# Designing an antibody Fv against a putative Lokivirus head-tail joining protein

A surface built from β-strands and loops, with charged side chains interspersed among hydrophobic ones, asks two things of a binder. It must cover the nonpolar groups, and it must supply partners for the polar groups it shields from water. That was the problem at this site on a putative head-tail joining protein from Lokivirus, of which the sequence below may be a single domain.

Target sequence: MGQFDRLRNTATRLITKYGEKVRYINVQDGEEVDGKEWERTEPTKTEHIVPVVFLPNKSSIEQLFQMMQNGNVQTGNEVAYVPTLNFTPSLKDIIIRSDGVERRIKAISPIRPNGDAVVVYKMDIQE

Starting antibody: VH: QVQLQQPGAELVKPGASVKLSCKASGYTFTSDDIHWVKQRPGRGLEWIGRINPSSGDTAYNEKFKSKATLQVDKPSSTAYMQLSSLTSEDSAVYYCARYVITTKYSTLYWGQGTTLTVSS VL: QAVVTQESALTTSPGETVTLTCRSSTGAVTTLYSVNWVQEKPDHLFTGLIGGMSNRAPGVPARFSGSLIGDKAALTITGGQTEDEAIYFCALSYDDVFVFGGGTKLTVL

In silico complex, binder last:
């Protein structure tokens, strides 16, 4: 197991331990209709239960780990740390928190410690 | 109400193949995955697999990967499951189900099932 | 390969509250599973009741609720009725794969 697999596993484990479980709806654009590039099929959706750490501001992955390691995670509504998933995140994805309110994703920043594999996703969110 | 129509019964011989149909109406066929489920008396439900009608992408229960093949026909809004090399263990009721996901809920809408009898 | 375990049978009375449970062999249901509860009535009539974590499907009576209790998923019928006599399946979804439990036969006497 490479060093990045270990970091990914650690991030996933800590986010699972300290995170809020949400309904994550992955939305992928429909496919271009053959011969009609102006027309697309219906978007596809998949539902996932995903642990997510919500923070009030942007933080580095190192700062996130330190907060979780110290047991001092402050929750918020501005940033979401989302573990790597079996699908590619999309800006059209929808996060539904325990309050039932949809959260939109404004930006997705894959975190690559050495510019290599993604360890975790940092997402800027809004209501 | 969403409707998935399946033939009531199919009778086939051991060793043959069969293609079970699931015709959708009353919604946009490509918007939701179609799942297939096997039911034998006293054995509960077994998930076979699912297909994305838009892309044709599939996922299968490992137990059924060599038995079942899922397909769709977009023009007729029909999903199909082909079962190969039939044995008496394949005698069961087979359901298709539409998996609906919204921000408020998710649920399965079931067809009425096809009773498959594999008999000499 | 996960195995999903449910009570084989439960008995209740009209007006009583009953809780059905659903457990996975691979770990706590409370972690990353989407939970679906499905009702089977005679003549293979299947109705989806609960999906996601605890979200009731349209038209499902409010007496049906889903929850997580300890390491199990639960379906609670508050003030059960005679028409609730049925077989109840849970289905756990993880990584685009469903696994069904064996079903719980609920008898309402």
């Amino acid at each position: 197991m490479g060093q990045f697999d270990r970091l990914r596993n650690t991030a996933t484990r800590l986010i699972t331990k300290y995170g809020e479980k949400v309904r994550y709806i992955n939305v992928q654009d429909g496919e271009e209709v053959d011969g009609k590039e102006w027309e697309r099929t219906e978007p596809t959706k998949t539902e996932h239960i995903v642990p997510v750490v919500f923070l009030p501001n942007k933080s580095s992955i190192e700062q996130l780990f330190q907060m979780m390691q110290n047991g001092n995670v402050q929750t918020g509504n501005e940033v979401a740390y989302v573990p790597t998933l079996n699908f590619t995140p999309s800006l059209k994805d929808i996060i539904i928190r325990s309050d039932g309110v949809e959260r939109r994703i404004k930006a997705i920043s894959p975190i690559r410690p050495n510019g290599d594999a993604v360890v975790v996703y940092k997402m800027d969110i809004q209501e | 109400q969403v409707q998935l129509q399946q033939p009531g019964a199919e009778l086939v011989k051991p060793g043959a193949s069969v293609k079970l149909s699931c015709k959708a109406s009353g919604y946009t066929f490509t918007s939701d995955d179609i799942h297939w489920v096997k039911q034998r008396p006293g054995r509960g439900l077994e998930w076979i697999g699912r297909i994305n009608p838009s892309s044709g992408d599939t996922a299968y229960n490992e137990k059924f990967k060599s038995k079942a093949t899922l397909q769709v026909d977009k023009p007729s809004s029909t999903a199909y499951m082909q079962l190969s090399s039939l044995t008496s263990e394949d005698s069961a009721v087979y359901y298709c189900a539409r998996y609906v996901i919204t921000t408020k809920y998710s649920t399965l809408y079931w067809g009425q099932g096809t009773t498959l009898t594999v008999s000499s | 390969q996960a195995v999903v375990t449910q009570e084989s049978a439960l008995t209740t009375s009209p007006g009583e509250t009953v809780t059905l449970t659903c457990r996975s062999s691979t770990g706590a249901v409370t972690t990353l599973y989407s939970v679906n509860w499905v009702q089977e009535k005679p003549d293979h009539l299947f109705t989806g009741l609960i999906g996601g974590m605890s979200n009731r499907a349209p038209g499902v009576p409010a007496r049906f609720s889903g929850s997580l209790i300890g390491d199990k998923a639960a379906l609670t019928i508050t003030g059960g009725q005679t028409e609730d006599e049925a077989i109840y399946f849970c289905a756990l979804s993880y990584d685009d794969v469903f696994v069904f439990g064996g079903g719980t036969k609920l008898t309402v006497l």

All structures and effects on binding were computed, and none was measured. Numbering runs sequentially along each chain, not by an antibody scheme. Antibody residues are marked heavy or light, and unmarked residues belong to the target. Each mutant was made from, and compared with, the best design so far.

## Heavy N52I/I101V

In the starting design, heavy N52 in CDR-H2 grazed target T44, while heavy I101 in CDR-H3 packed against I25, T46 and E47. Mutating both gave a predicted loss, and the starting design was kept.

Heavy I52 reached T46, but the shorter heavy V101 no longer did. New hydrogen bonds formed to T44 and K45, while light M53 and light D95 lost their packing on I49 and N86. The heavy chain may have gained contacts at the light chain's expense, though neither mutation could be blamed individually.

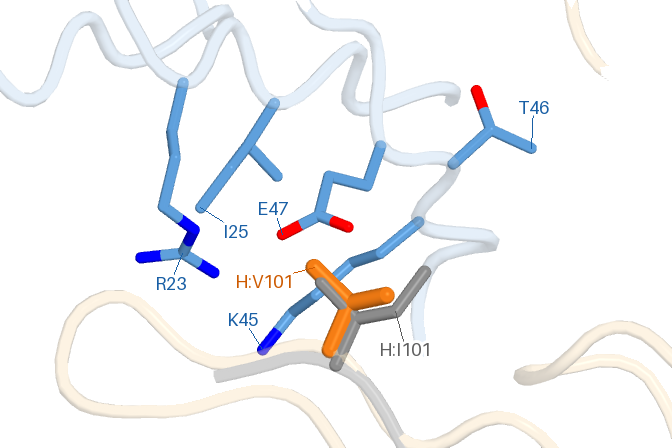
Heavy I101V is shown with the old side chain in gray, the new one in orange, and target R23, I25, K45, T46 and E47 in blue. Only one of the repeated predictions is pictured each time, with dashes for its possible hydrogen bonds; the description keeps to bonds found in a majority of the models.

## Light T30A/V35P/S54G/D95L

Light T30 in CDR-L1 hydrogen-bonded through its backbone to target K21, and light D95 in CDR-L3 both packed against and hydrogen-bonded to N86. Light V35 and light S54 had no stable contacts. Together the mutations brought a predicted gain, and all four were carried forward.

Light A30 now packed on K21, light P35 on I49 and light L95 on H48, while light G54 made no lasting contact. Light M53 added packing on R23, and heavy Y99 gave up its hydrogen bond to E47. Broader nonpolar contact plausibly outweighed the lost hydrogen bonds, but the credit belonged to the set.

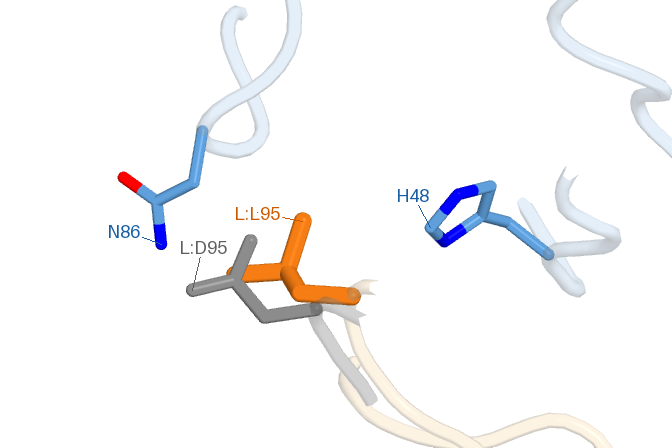
Light D95L is shown near target H48 and N86, with the old binder laid onto the new pose.

## Heavy I101M

Heavy I101 now lay against target I25, K45, T46 and E47, with a backbone hydrogen bond to K45. Methionine in its place caused a large predicted loss and was discarded.

The mutant could not be placed reliably on the target, so its contacts were unknown. Methionine is also hydrophobic, but longer, unbranched and more flexible, which suggested that this position depended on isoleucine's shape.

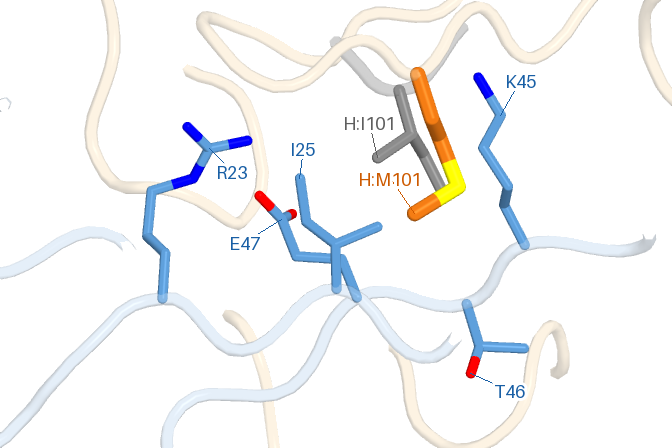
Heavy I101M is laid onto the earlier design's pose, among target R23, I25, K45, T46 and E47.

## Heavy S106V

The hydroxyl of heavy S106, in CDR-H3, hydrogen-bonded to target E47. A predicted loss followed its replacement by valine, so serine stayed.

Heavy V106 packed against E47, and no other contact changes were noted. Valine can shield a carboxylate from water but cannot donate a side-chain hydrogen bond to it, the likely source of the penalty.

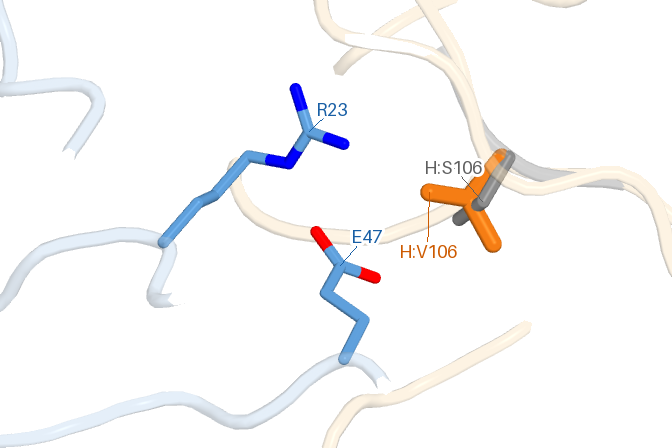
Heavy S106V is shown beside target R23 and E47.

## Heavy D57Y with light Y33E/P35I/N55D

Heavy D57 had no stable target contact. Light Y33 brushed I49, light P35 packed against it, and light N55 in CDR-L2 only just reached R23. The combination came out as a predicted loss and was dropped.

Light D55 formed a salt bridge with R23, heavy Y99 regained E47, and light M53 reached V22. However, light I35 lost I49, light E33 only brushed it, and heavy Y57 found no partner. Also gone were the hydrogen bonds from light S34 to E47 and light Y94 to N86, and the packing of heavy S55 on T41. The salt bridge apparently could not pay for these scattered losses.

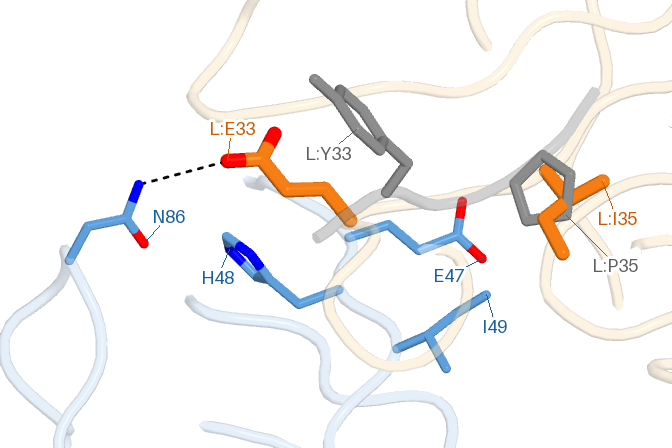
Light Y33E/P35I is shown with target E47, H48, I49 and N86.

## Light D96N

Light D96, in CDR-L3, made only glancing contact with target T46. Exchanging its carboxylate for an amide yielded a predicted gain, and the mutant became the best design so far.

Light N96 hydrogen-bonded to the backbone of K45 and packed on T46. In CDR-L1, light L32 gained packing on L85, and light Y33 formed a backbone pairing with I49. Asparagine can donate to a backbone carbonyl, as charged aspartate cannot, which probably helped. Removing a negative charge near this acidic stretch may also have contributed.

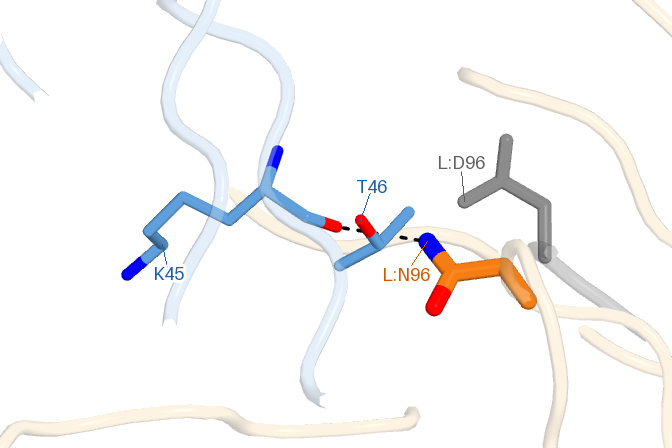
Light D96N is shown next to target K45 and T46.

## Light L32I

The backbone of light L32 hydrogen-bonded to target H48 and to the backbone of I49, and the residue packed on L85. With isoleucine there, predicted binding was essentially unchanged, and leucine was retained.

Light I32 only skimmed H48 and I49, and light Y33 lost its backbone pairing with I49. The contacts did not explain why these losses cost so little.

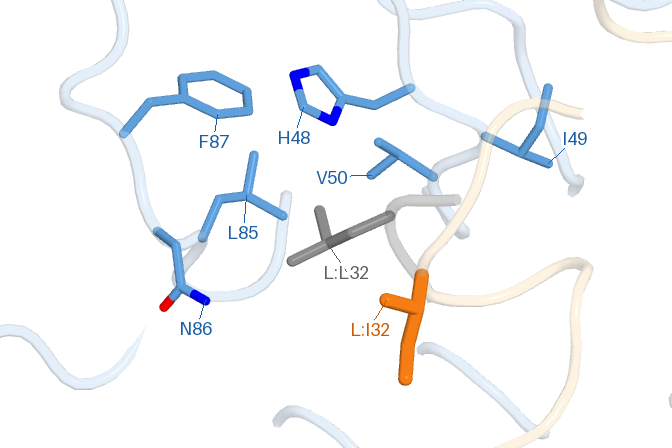
Light L32I is shown with target H48, I49, V50, L85, N86 and F87.

## Heavy T103V/S106K

Heavy T103 in CDR-H3 packed on target I94, I96 and E102, hydrogen-bonded to E102, and bonded to R23 through its backbone. Heavy S106 was a partner of E47. The predicted loss from changing both was large, and the pair was rejected.

No dependable pose emerged. Valine preserved threonine's shape but removed its hydroxyl, and lysine, although complementary in charge to E47, may have been too long for serine's place. Either change, or both, could have been responsible.

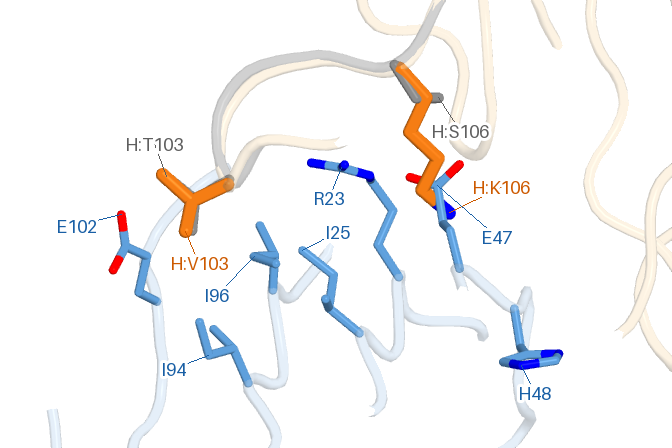
Heavy T103V/S106K is laid onto the earlier design's pose, with target R23, I25, E47, H48, I94, I96 and E102.

## Heavy N52Y with light L32G

Heavy N52 by now hydrogen-bonded to target T44, and light L32 held its backbone bonds to H48 and I49 and its packing on L85. This pair produced a predicted gain and was carried forward.

Heavy Y52 lay along E42, P43 and T44 and hydrogen-bonded to the backbone of P43, while heavy T30 and heavy S31 gained hydrogen bonds to E42. Light G32 kept the backbone bonds without the L85 contact. Light Y94 shifted its hydrogen bond to the backbone of N86, and light P35 left I49. Tyrosine's broad ring and hydroxyl seemed well suited to the target loop, although its effect was not separated from glycine's.

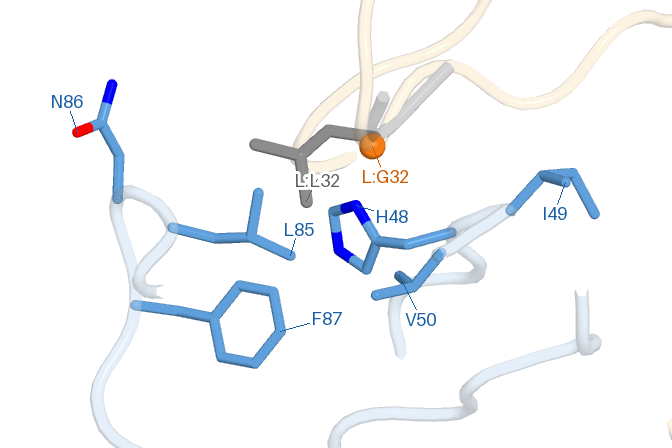
Light L32G is shown with target H48, I49, V50, L85, N86 and F87.

## Light N55S

Light N55 sat at the fringe of the interface, barely reaching target R23. Serine made no appreciable predicted difference and was not adopted.

Light S55 had no stable contact, so there had probably been little to lose here.

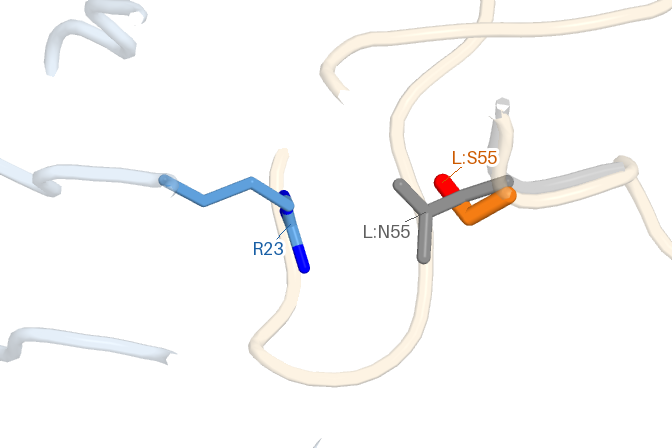
Light N55S is shown near target R23.

## Heavy S106N with light Y33N/S93P/Y94F

Heavy S106 hydrogen-bonded to target E47, and light Y33 and light S93 lightly touched I49 and E47, respectively. Light Y94 packed on H48 and N86 and hydrogen-bonded to the N86 backbone. These mutations led to a large predicted loss, and none was kept.

The complex could not be modelled with confidence. Possible causes included the altered partner for E47, the missing hydroxyl at light 94, and a proline reshaping CDR-L3, but they could not be told apart.

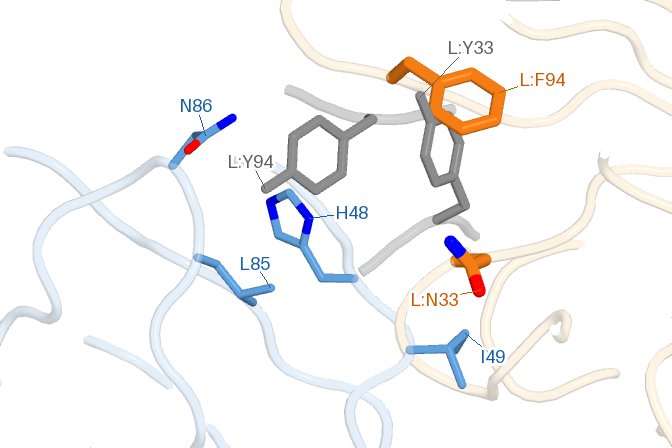
Light Y94F/Y33N is laid onto the earlier design's pose, near target H48, I49, L85 and N86.

## Light G32V/R56P/L95P/N96G

Light G32 made backbone bonds to target H48 and I49, and light R56 had no stable contact. Light L95 packed on H48, N86 and F87, while light N96 engaged T46 and the K45 backbone. The result was a predicted loss, leaving the best design so far in place.

Light V32, light P56 and light G96 had no lasting contacts, and light P95 no longer reached F87. Light Y94 lost H48 and its bond to the N86 backbone, and light M53 lost R23. Heavy Y99 returned to E47 and light P35 to I49, but this apparently did not offset the weaker hold of CDR-L1 and CDR-L3.

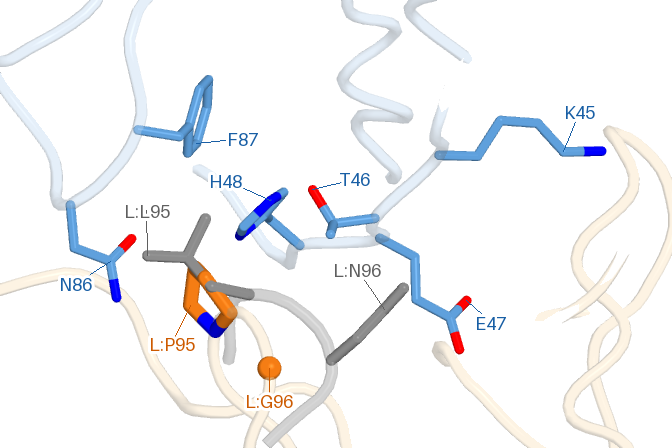
Light L95P/N96G is shown with target K45, T46, E47, H48, N86 and F87.

## Heavy S54A with light S34K

Heavy S54 packed on target E42 and hydrogen-bonded to its backbone. Light S34, in CDR-L1, packed on and hydrogen-bonded to E47. Replacing both serines incurred a large predicted loss, so both stayed.

No credible pose was found. Alanine removed a hydroxyl, and lysine may have crowded a position suited to a small residue. As with heavy S106K, a mutant offering lysine to E47 fared poorly, but in neither case was lysine tested alone.

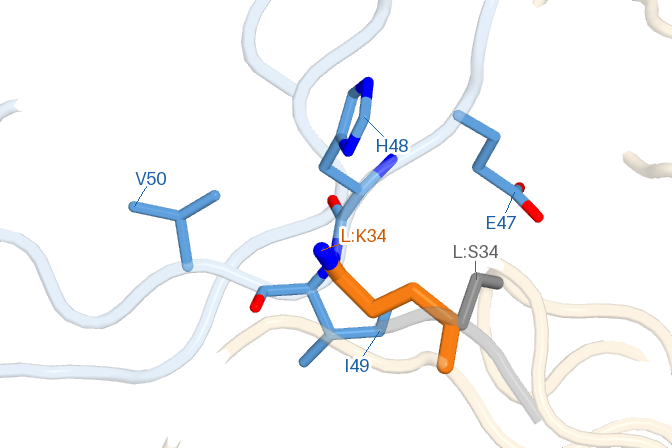
Light S34K is laid onto the earlier design's pose, beside target E47, H48, I49 and V50.

## Light S34Y

Here light S34, with its packing and hydrogen bond to target E47, was mutated alone. Tyrosine gave a large predicted loss and was set aside.

Light Y34 lost E47 and merely grazed I49. Light G32 lost its backbone bonds, and light Y94 came off H48, although heavy Y99 bonded to E47. The bulky ring probably displaced the light-chain loops, so keeping a hydroxyl was not enough.

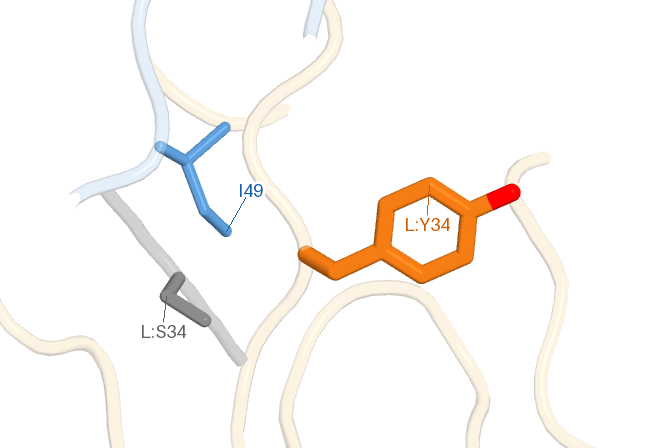
Light S34Y is shown near target I49, with the old binder laid onto the new pose.

## The resulting design

The best design overall carried heavy N52Y and light T30A/L32G/V35P/S54G/D95L/D96N. It showed a large predicted gain over the start, with a confidently modelled interface.

Final antibody: VH: QVQLQQPGAELVKPGASVKLSCKASGYTFTSDDIHWVKQRPGRGLEWIGRIYPSSGDTAYNEKFKSKATLQVDKPSSTAYMQLSSLTSEDSAVYYCARYVITTKYSTLYWGQGTTLTVSS VL: QAVVTQESALTTSPGETVTLTCRSSTGAVATGYSPNWVQEKPDHLFTGLIGGMGNRAPGVPARFSGSLIGDKAALTITGGQTEDEAIYFCALSYLNVFVFGGGTKLTVL

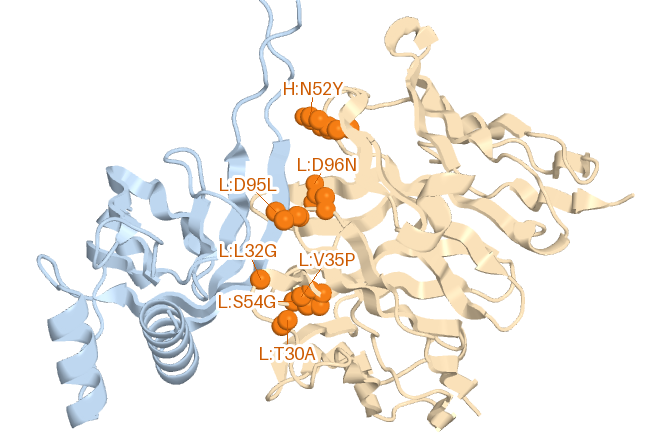
The whole final complex is shown with the target in pale blue, the binder in pale orange, and side chains that differ from the start as orange spheres.

## What this target wants from a binder

The predictions favored a binder that followed target E42 through I49, with small hydroxyl side chains meeting E47 from heavy S106 and light S34. Every mutant that altered either serine was a predicted loss. A bond from heavy Y99 to E47 appeared dispensable, and it returned only in mutants that fared worse.

In CDR-H3, the predictions favored isoleucine at heavy 101 against I25, T46 and E47. Heavy T102 and heavy T103 supplied backbone bonds to R23, with the latter also meeting I94 and E102. In CDR-L3, a neutral donor at light 96 suited the K45 backbone, while light Y94 and light L95 covered H48 and N86. Light M53 spanned K21 to R23 and I49. Heavy Y52 on the E42–T44 loop, light G32 against H48 and I49, and light L95 were favored only as parts of combined changes.

The predictions argued against bulk at light 34, a nonpolar side chain at heavy 106, and methionine at heavy 101. More tentatively, they discouraged replacing the serines at E47 with lysine, or pursuing a peripheral salt bridge to R23 at the cost of contacts along the central strand.